# Substitutions in a minibinder against chorismate mutase

The target was chorismate mutase from Clostridia.

Target sequence: MEMQVRGIRGAITIDEDNKSQVLDATQELLTAMQAANGFLPEDIASVLFTVTPDVRSAFPAEAARLMGWEQVPLLCFQEIEVPGALPRCIRVLIHINTDKPQESIKHIYLGQARSLRPDLSD

Starting binder sequence: SMERVKIFVDGTRKEAKKEAIKVAKKFLKENGLKEKDYEIKIVVLPGKRLTPVLFDKKNNVPLMVKAEYSYKGDDDDQ

Predicted starting complex, target first:
Amino acid sequence: MEMQVRGIRGAITIDEDNKSQVLDATQELLTAMQAANGFLPEDIASVLFTVTPDVRSAFPAEAARLMGWEQVPLLCFQEIEVPGALPRCIRVLIHINTDKPQESIKHIYLGQARSLRPDLSD
Amino acid sequence: SMERVKIFVDGTRKEAKKEAIKVAKKFLKENGLKEKDYEIKIVVLPGKRLTPVLFDKKNNVPLMVKAEYSYKGDDDDQ
Repeated sequence: MEMQVRGIRGAITIDEDNKSQVLDATQELLTAMQAANGFLPEDIASVLFTVTPDVRSAFPAEAARLMGWEQVPLLCFQEIEVPGALPRCIRVLIHINTDKPQESIKHIYLGQARSLRPDLSD
Repeated sequence: SMERVKIFVDGTRKEAKKEAIKVAKKFLKENGLKEKDYEIKIVVLPGKRLTPVLFDKKNNVPLMVKAEYSYKGDDDDQ
């Protein structure tokens, strides 16, 4: 089998900036990404998180650790502030080792982040 | 987001998967959704835990069943 690196995008919004919402939303998002793409924690090369400037109550990476992804490299960033951008948004980029083709990768958008889906032309 | 419900299954991973699938099917029925329209996937988490995720086959959109199942042992335990 020929293994390659593939990126998986995800995003979710929260209603209020507090620790429980950041962690619950991030876990929901990561769980959906894992279910859709079938990867295991050992397949993950890296997980990169961004949060919009209005999200400051917790590191999203903590949700991955609570899910038991203890060996997975995690990094959190602040998203650049663009006027009119979707507020209270947590974004994730996961890099996995897989034999899946790029077109089979399922990107996951939850909450108000569903407006970010690239396959929605409207 | 809503709080995740935590459920203990006095059994193996296989038994916990069966319970999670059964509950996910019941969830669909109670919400007026047809089982044939959804795929049920099980995400196994470290620490003897798992959770179901439903996917709408037509749109491939996740529908989260916010339930986490803990179990006692792996299927290979003798």

All structures, and all judgments of whether a substitution strengthened, weakened or maintained binding, came from computation rather than measurement.

## 1. V43T

The substitution V43T weakened the modelled interaction relative to the template, the best design so far and here the starting binder. In the binder's second strand, V43 had rested against target residues T31, Q34 and A35, whereas the mutant could not be placed reliably on the target. Threonine is close to valine in size but exchanges a methyl group for a hydroxyl, which suggests that this site favored a nonpolar surface.

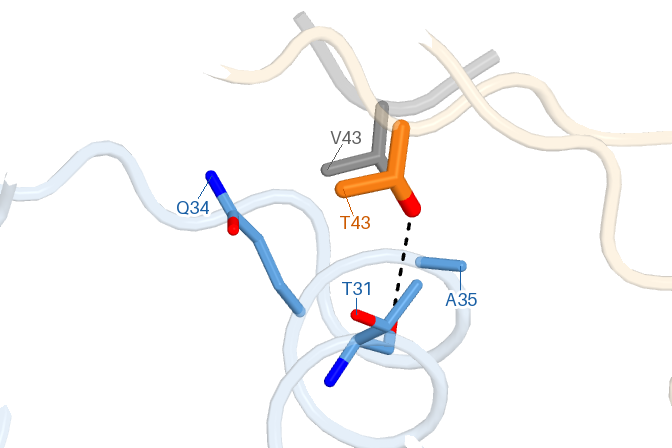
V43T is shown with the old side chain in gray, the new one in orange and target residues T31, Q34 and A35 in blue. Here and below, any dashes link polar atoms that lie close in one sampled model; the discussion ignores those that don't recur across predictions.

## 2. P46S

Predicted binding was essentially unchanged by P46S. The loop proline had lain against the target's G68. Serine formed hydrogen bonds to the target backbone at L66 and G68, and its own backbone bonded to that of M67. Binder E68 also gained a hydrogen bond to target Q27. These bonds may only have repaid the cost of displacing water and loosening the loop. The template kept its proline.

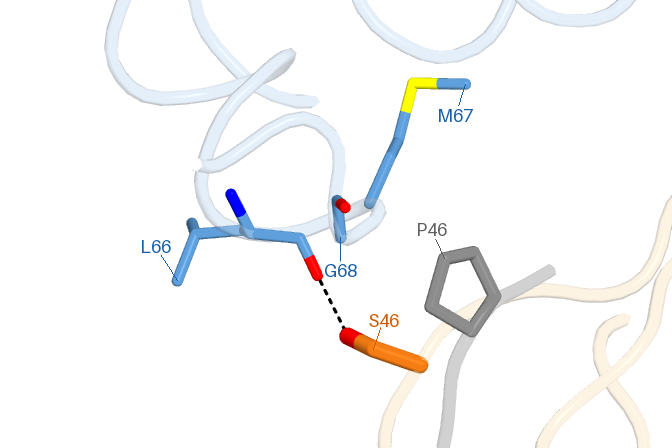
P46S is shown beside target residues L66, M67 and G68.

## 3. N60H

N60H was computed to be neutral and was not retained. The binder's loop asparagine had touched target K106, while histidine found no lasting partner. That contact apparently contributed little in this template.

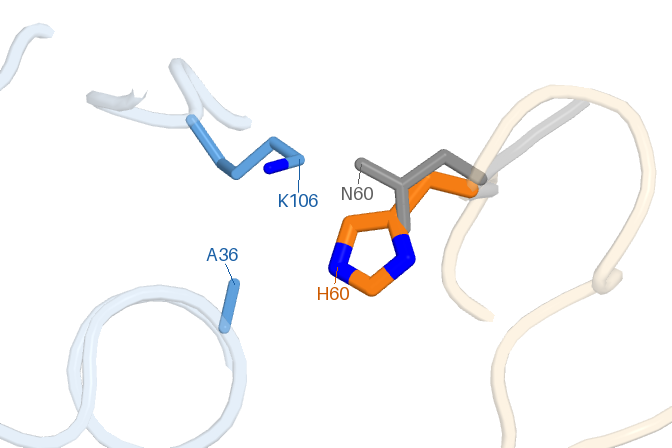
N60H is shown with target residues A36 and K106.

## 4. K66I

K66I was expected to reduce affinity and was discarded. K66, in the binder's fourth strand, had only grazed target E28, yet the isoleucine mutant had no dependable bound structure. Opposite charges attract even without close packing, so the lysine may have helped to orient the binder.

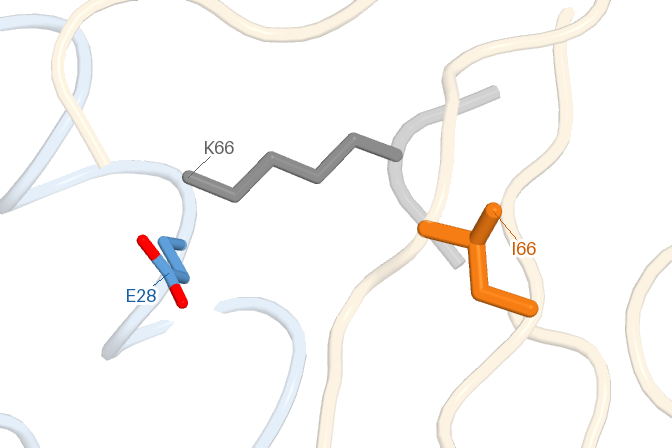
K66I is shown with target residue E28.

## 5. P62F

P62F was predicted to diminish binding, leaving the template unchanged. From the binder's fourth strand, proline had nestled against target A32, I108 and L110. With phenylalanine, the binder's placement became uncertain. Although the patch is hydrophobic, the aromatic ring was probably too large for it.

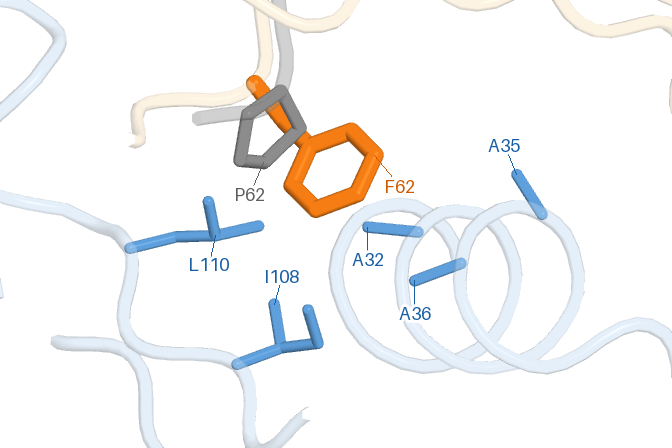
P62F is shown among target residues A32, A35, A36, I108 and L110.

## 6. G47K

With G47K, the modelled interaction stayed about as strong as before. The binder's loop glycine had made no persistent contact. Lysine formed a salt bridge with target E70, but binder R49 lost its hydrogen bond to the backbone of target L66. The gain and loss may have cancelled, and the substitution was not carried forward.

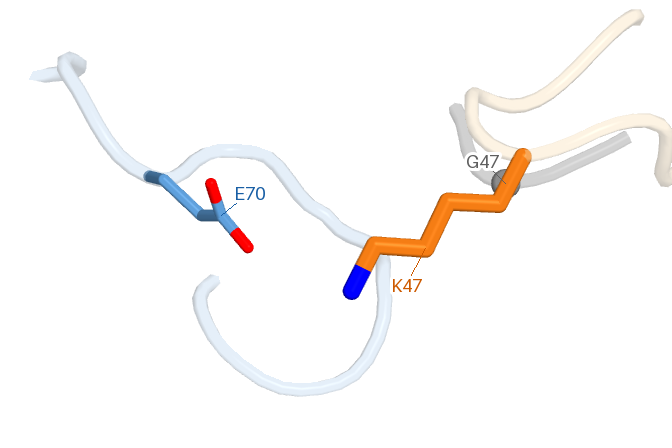
G47K is shown beside target residue E70.

## 7. V43N

V43N was computed to be unfavorable, so valine stayed. Its fit against target T31, Q34 and A35 again gave way to a complex that could not be modelled with confidence. Two different polar replacements had now fared poorly, supporting the inference that this strand position needed hydrophobic packing.

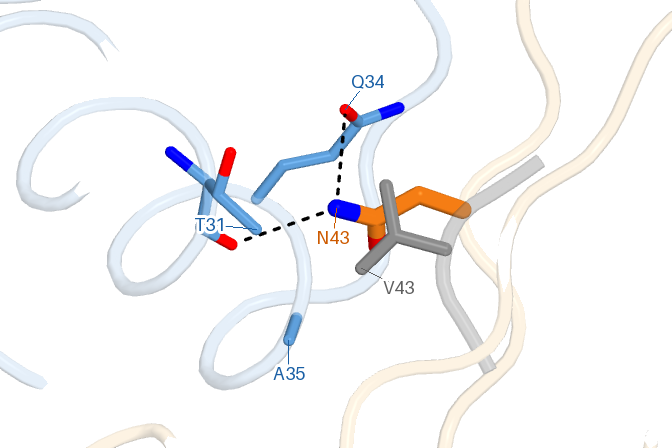
V43N is shown with target residues T31, Q34 and A35.

## 8. S1D

S1D left the expected affinity about the same and was set aside. Neither serine nor aspartate at the binder's amino terminus engaged the target consistently, so the added charge presumably had little to act on.

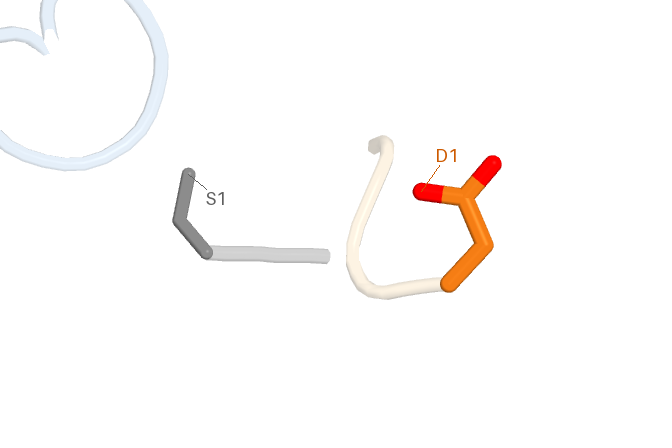
S1D is shown with the old binder superimposed on the new pose and no target residue near enough to draw.

## 9. L45Q

L45Q was predicted to boost binding greatly. Leucine, in the binder's second strand, had merely brushed target Q34 and M67, whereas glutamine formed hydrogen bonds with target Q34 and W69. Elsewhere, binder R4 gained a salt bridge to target D24 and a hydrogen bond to target Q27.

Glutamine's uncharged amide can both donate and accept hydrogen bonds, and it probably used polar groups that leucine could not satisfy. The new R4 contacts may also have contributed. This mutant became the template.

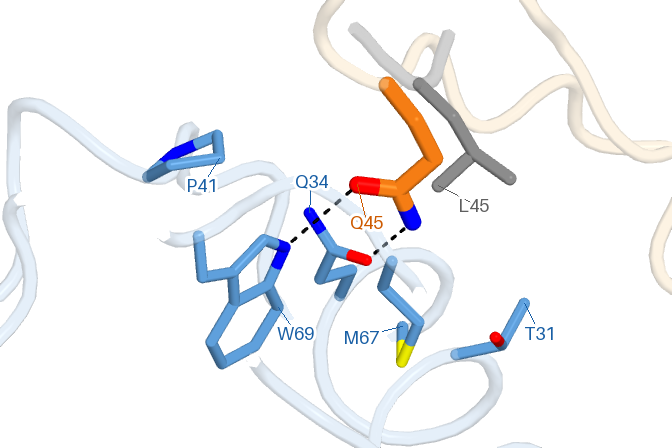
L45Q is shown among target residues T31, Q34, P41, M67 and W69.

## 10. K6R

K6R made no appreciable difference to predicted binding and was not kept. Neither side chain at this position in the binder's first strand held a contact with the target. Binder R4 lost its salt bridge to target D24, suggesting that this pairing was not essential to the benefit of L45Q.

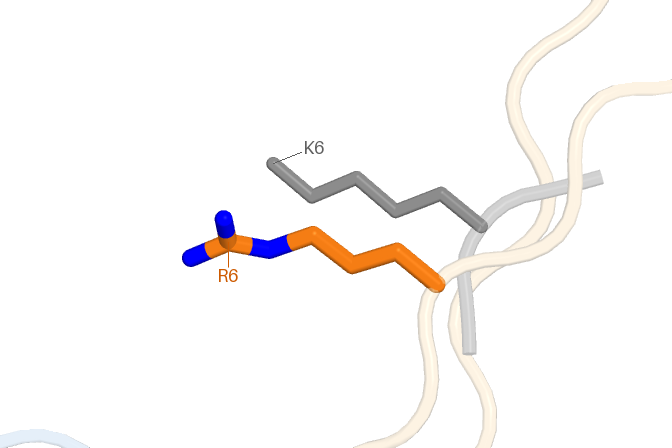
K6R is shown with no target residue close enough to draw.

## 11. V53I

The modelled interaction became weaker with V53I, and the template stood. Valine in the binder's third strand had sat against target A35. Isoleucine met target A32 instead, and a salt bridge present in the template between binder K66 and target E28 disappeared. One extra carbon may have been enough to disturb a close fit against the target helix.

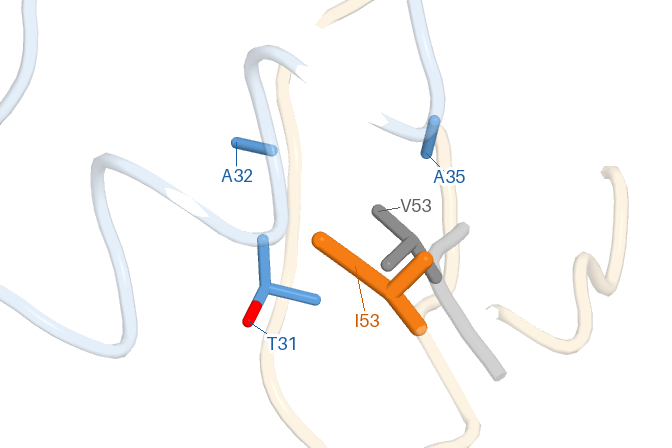
V53I is shown with target residues T31, A32 and A35.

## 12. V53L

V53L was expected to reduce affinity sharply and was also rejected. Leucine reached target T31 and A32 as well as valine's partner, A35, so broader contact did not mean a better design. Both larger side chains had done worse than valine, implying that there was little spare room between strand and helix.

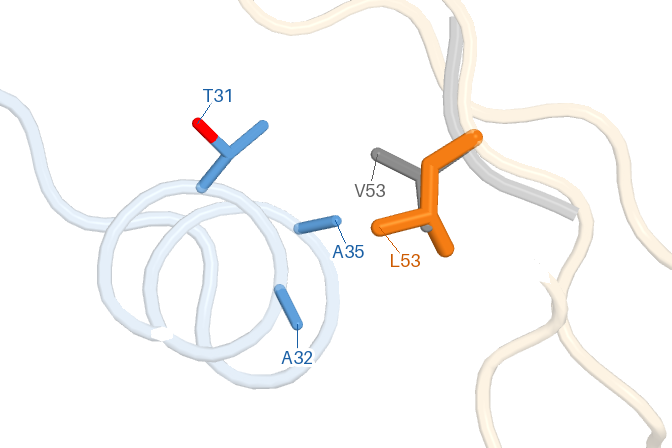
V53L is shown beside target residues T31, A32 and A35.

## 13. Q45K

Q45K was predicted to diminish binding, so glutamine was retained. In place of the hydrogen bonds to target Q34 and W69, lysine bonded to target T31 and lay along T31 and M67. The binder shifted, bringing its V65 and K66 against target E28. Meanwhile, binder V43 lost contact with target Q34, binder P46 left target P41, and binder R49 lost its hydrogen bond to the backbone of target M67. Lysine is longer, charged and unable to accept a hydrogen bond through its side chain, which may explain why it could not stand in for the amide.

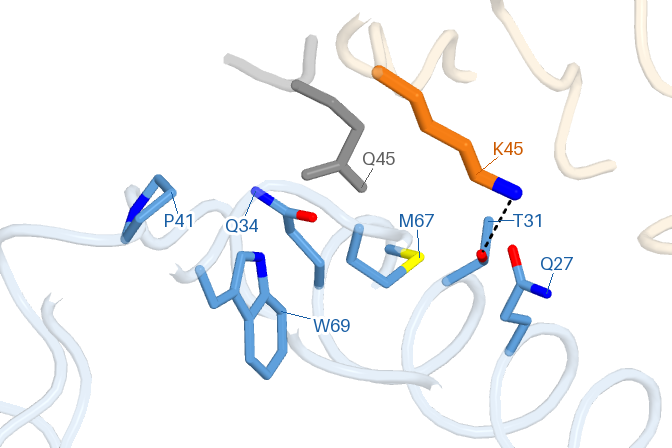
Q45K is shown among target residues Q27, T31, Q34, P41, M67 and W69.

## 14. P46A

P46A was computed to be strongly unfavorable and was dropped. In this template, the loop proline had touched target P41 and G68, but alanine kept only G68. The neighboring binder residue Q45 lost its hydrogen bond to target W69, and binder R4 lost its polar links to target D24 and Q27.

Proline's rigid ring may have helped to position Q45. The earlier tolerance of serine could reflect compensating hydrogen bonds, although that mutant came from a template without Q45.

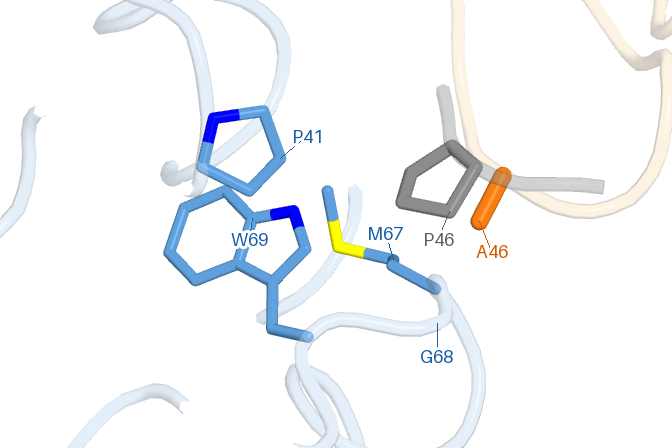
P46A is shown with target residues P41, M67, G68 and W69.

## 15. Q45V

Q45V made the modelled interaction much weaker, and glutamine again stayed. Valine leaned on target M67 but could not reproduce the hydrogen bonds to target Q34 and W69. Binder V65 gained contact with target E28, while binder R4, P46 and R49 lost their respective links to target D24, P41 and the M67 backbone. Taken with leucine and lysine, this result suggested a preference for a neutral polar group with glutamine's reach.

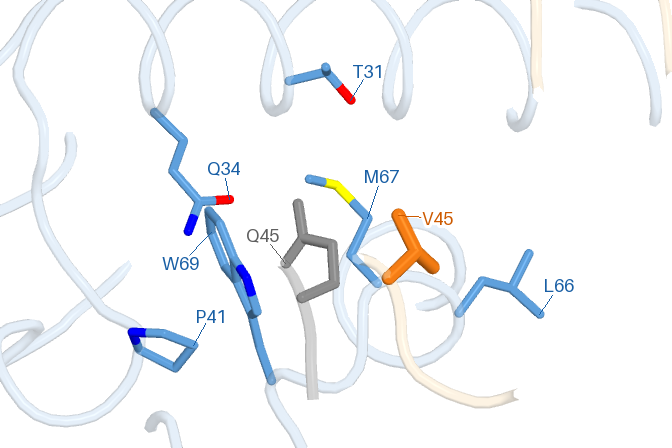
Q45V is shown among target residues T31, Q34, P41, L66, M67 and W69.

## 16. P62V

P62V was expected to enhance affinity substantially. Proline had contacted target A32 and L110, yet valine had no stable target partner, and the binder settled into a different position. Its R4 gave up target D24 and Q27 to lie against target E28 and form a salt bridge with it. Binder Q45 gained a hydrogen bond to target T31, while binder K41 lost one to the backbone of target A35.

Valine's own contacts did not explain the gain. It suits a β-strand better than proline does and is far less bulky than phenylalanine, so it may have let the fourth strand adjust without crowding. This mutant, carrying L45Q/P62V, became the template.

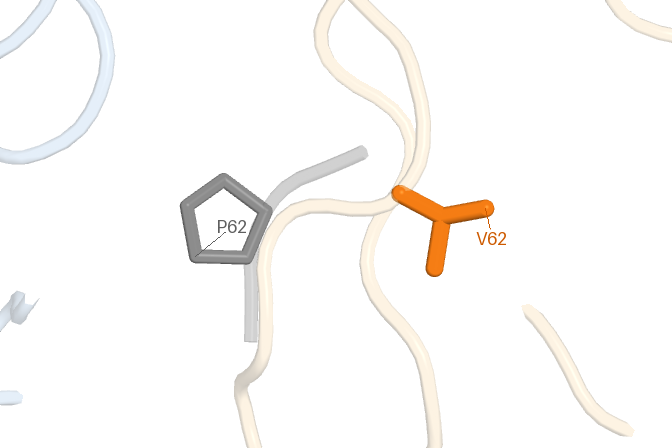
P62V is shown with the old binder overlaid on the new pose and no target residue near enough to draw.

## 17. K58N

Predicted binding held steady with K58N, which was not adopted. The binder's loop lysine had made only marginal contact with target R117. Asparagine formed a hydrogen bond to R117 through its backbone, so the identity of the side chain seemed to matter little.

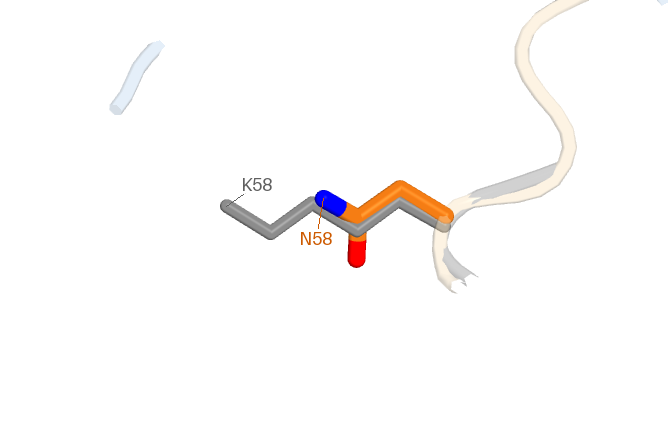
K58N is shown without target residues, none being close enough to draw.

## 18. P52L

P52L was computed to be roughly neutral, and the template was unchanged. Neither residue at this site in the binder's third strand made sustained contact with the target, although binder V43 lost touch with target Q34. Removing a proline from a strand was evidently not a general route to improvement.

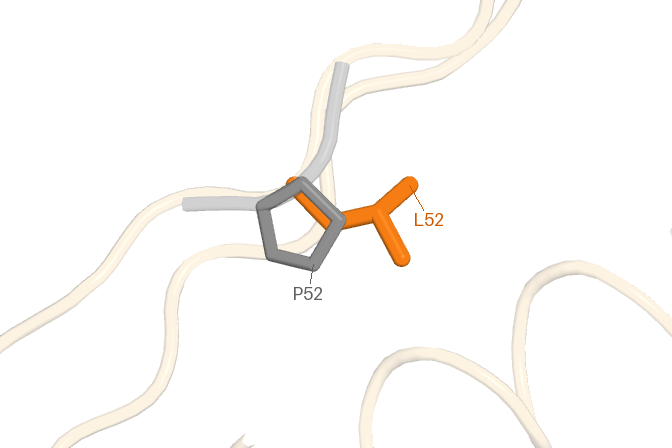
P52L is shown with no target residue within drawing distance.

## 19. N60H

In the L45Q/P62V template, N60H was predicted to diminish binding severely and was rejected. The loop asparagine had by now acquired a hydrogen bond to target R117, which histidine did not replace with any lasting contact. The binder moved, losing the links from its R4 to target E28 and from its Q45 to target T31. Earlier hydrogen bonds returned, from binder K41 to the backbone of target A35 and from Q45 to target Q34 and W69.

N60 therefore appeared to support the arrangement reached with P62V. A substitution that had been neutral in the starting binder became costly once the residue had a different partner.

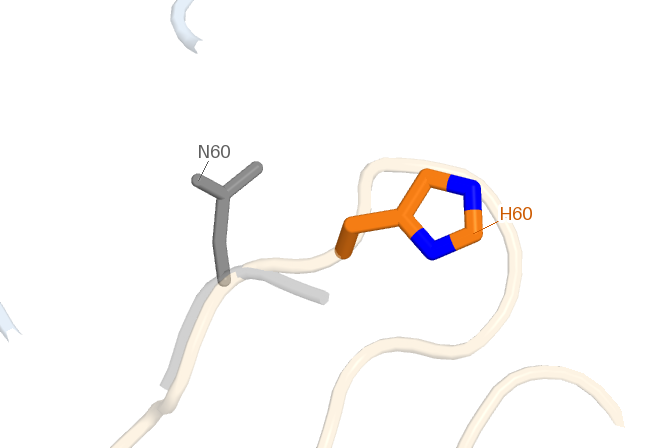
N60H is shown with the old binder superimposed on the new pose and no target residue close enough to draw.

## The final design

The best design overall was L45Q/P62V, with a confidently modelled interface and far stronger predicted binding than the starting binder.

Final binder sequence: SMERVKIFVDGTRKEAKKEAIKVAKKFLKENGLKEKDYEIKIVVQPGKRLTPVLFDKKNNVVLMVKAEYSYKGDDDDQ

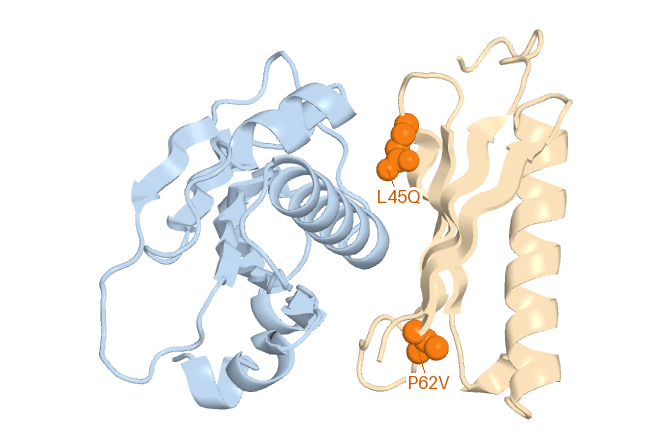
The whole final complex is shown with the target in pale blue, the binder in pale orange and the L45Q/P62V side chains as orange spheres.

## What the target wants from a binder

The predictions favored a closely fitting hydrophobic face on the binder's strands, laid against the target's helical residues T31, A32, Q34, A35 and A36. Binder V43, V53, F55 and M64 supplied that face, assisted by T51 and by K41, which also bonded to the backbone of target A36. Of these positions only 43 and 53 were varied, and both did best with valine.

Polar contacts surrounded this center. Binder R4 and K66 offered positive charges to target E28, and position 45 favored glutamine, which bonded to target T31 in the final complex. Beside it, binder P46 rested on target M67. Position 62 favored valine, apparently for its effect on the binder's placement. In the adjoining loop, binder N59 bonded to the backbone of target H107, binder N60 bonded to target R117, and binder V61 touched target L110.

The predictions argued against polar residues at binder position 43, larger side chains at 53, a bulky ring at 62 and isoleucine in place of the charge at 66. They also disfavored leucine, valine or lysine at 45, alanine at 46 and, once V62 was present, histidine at 60.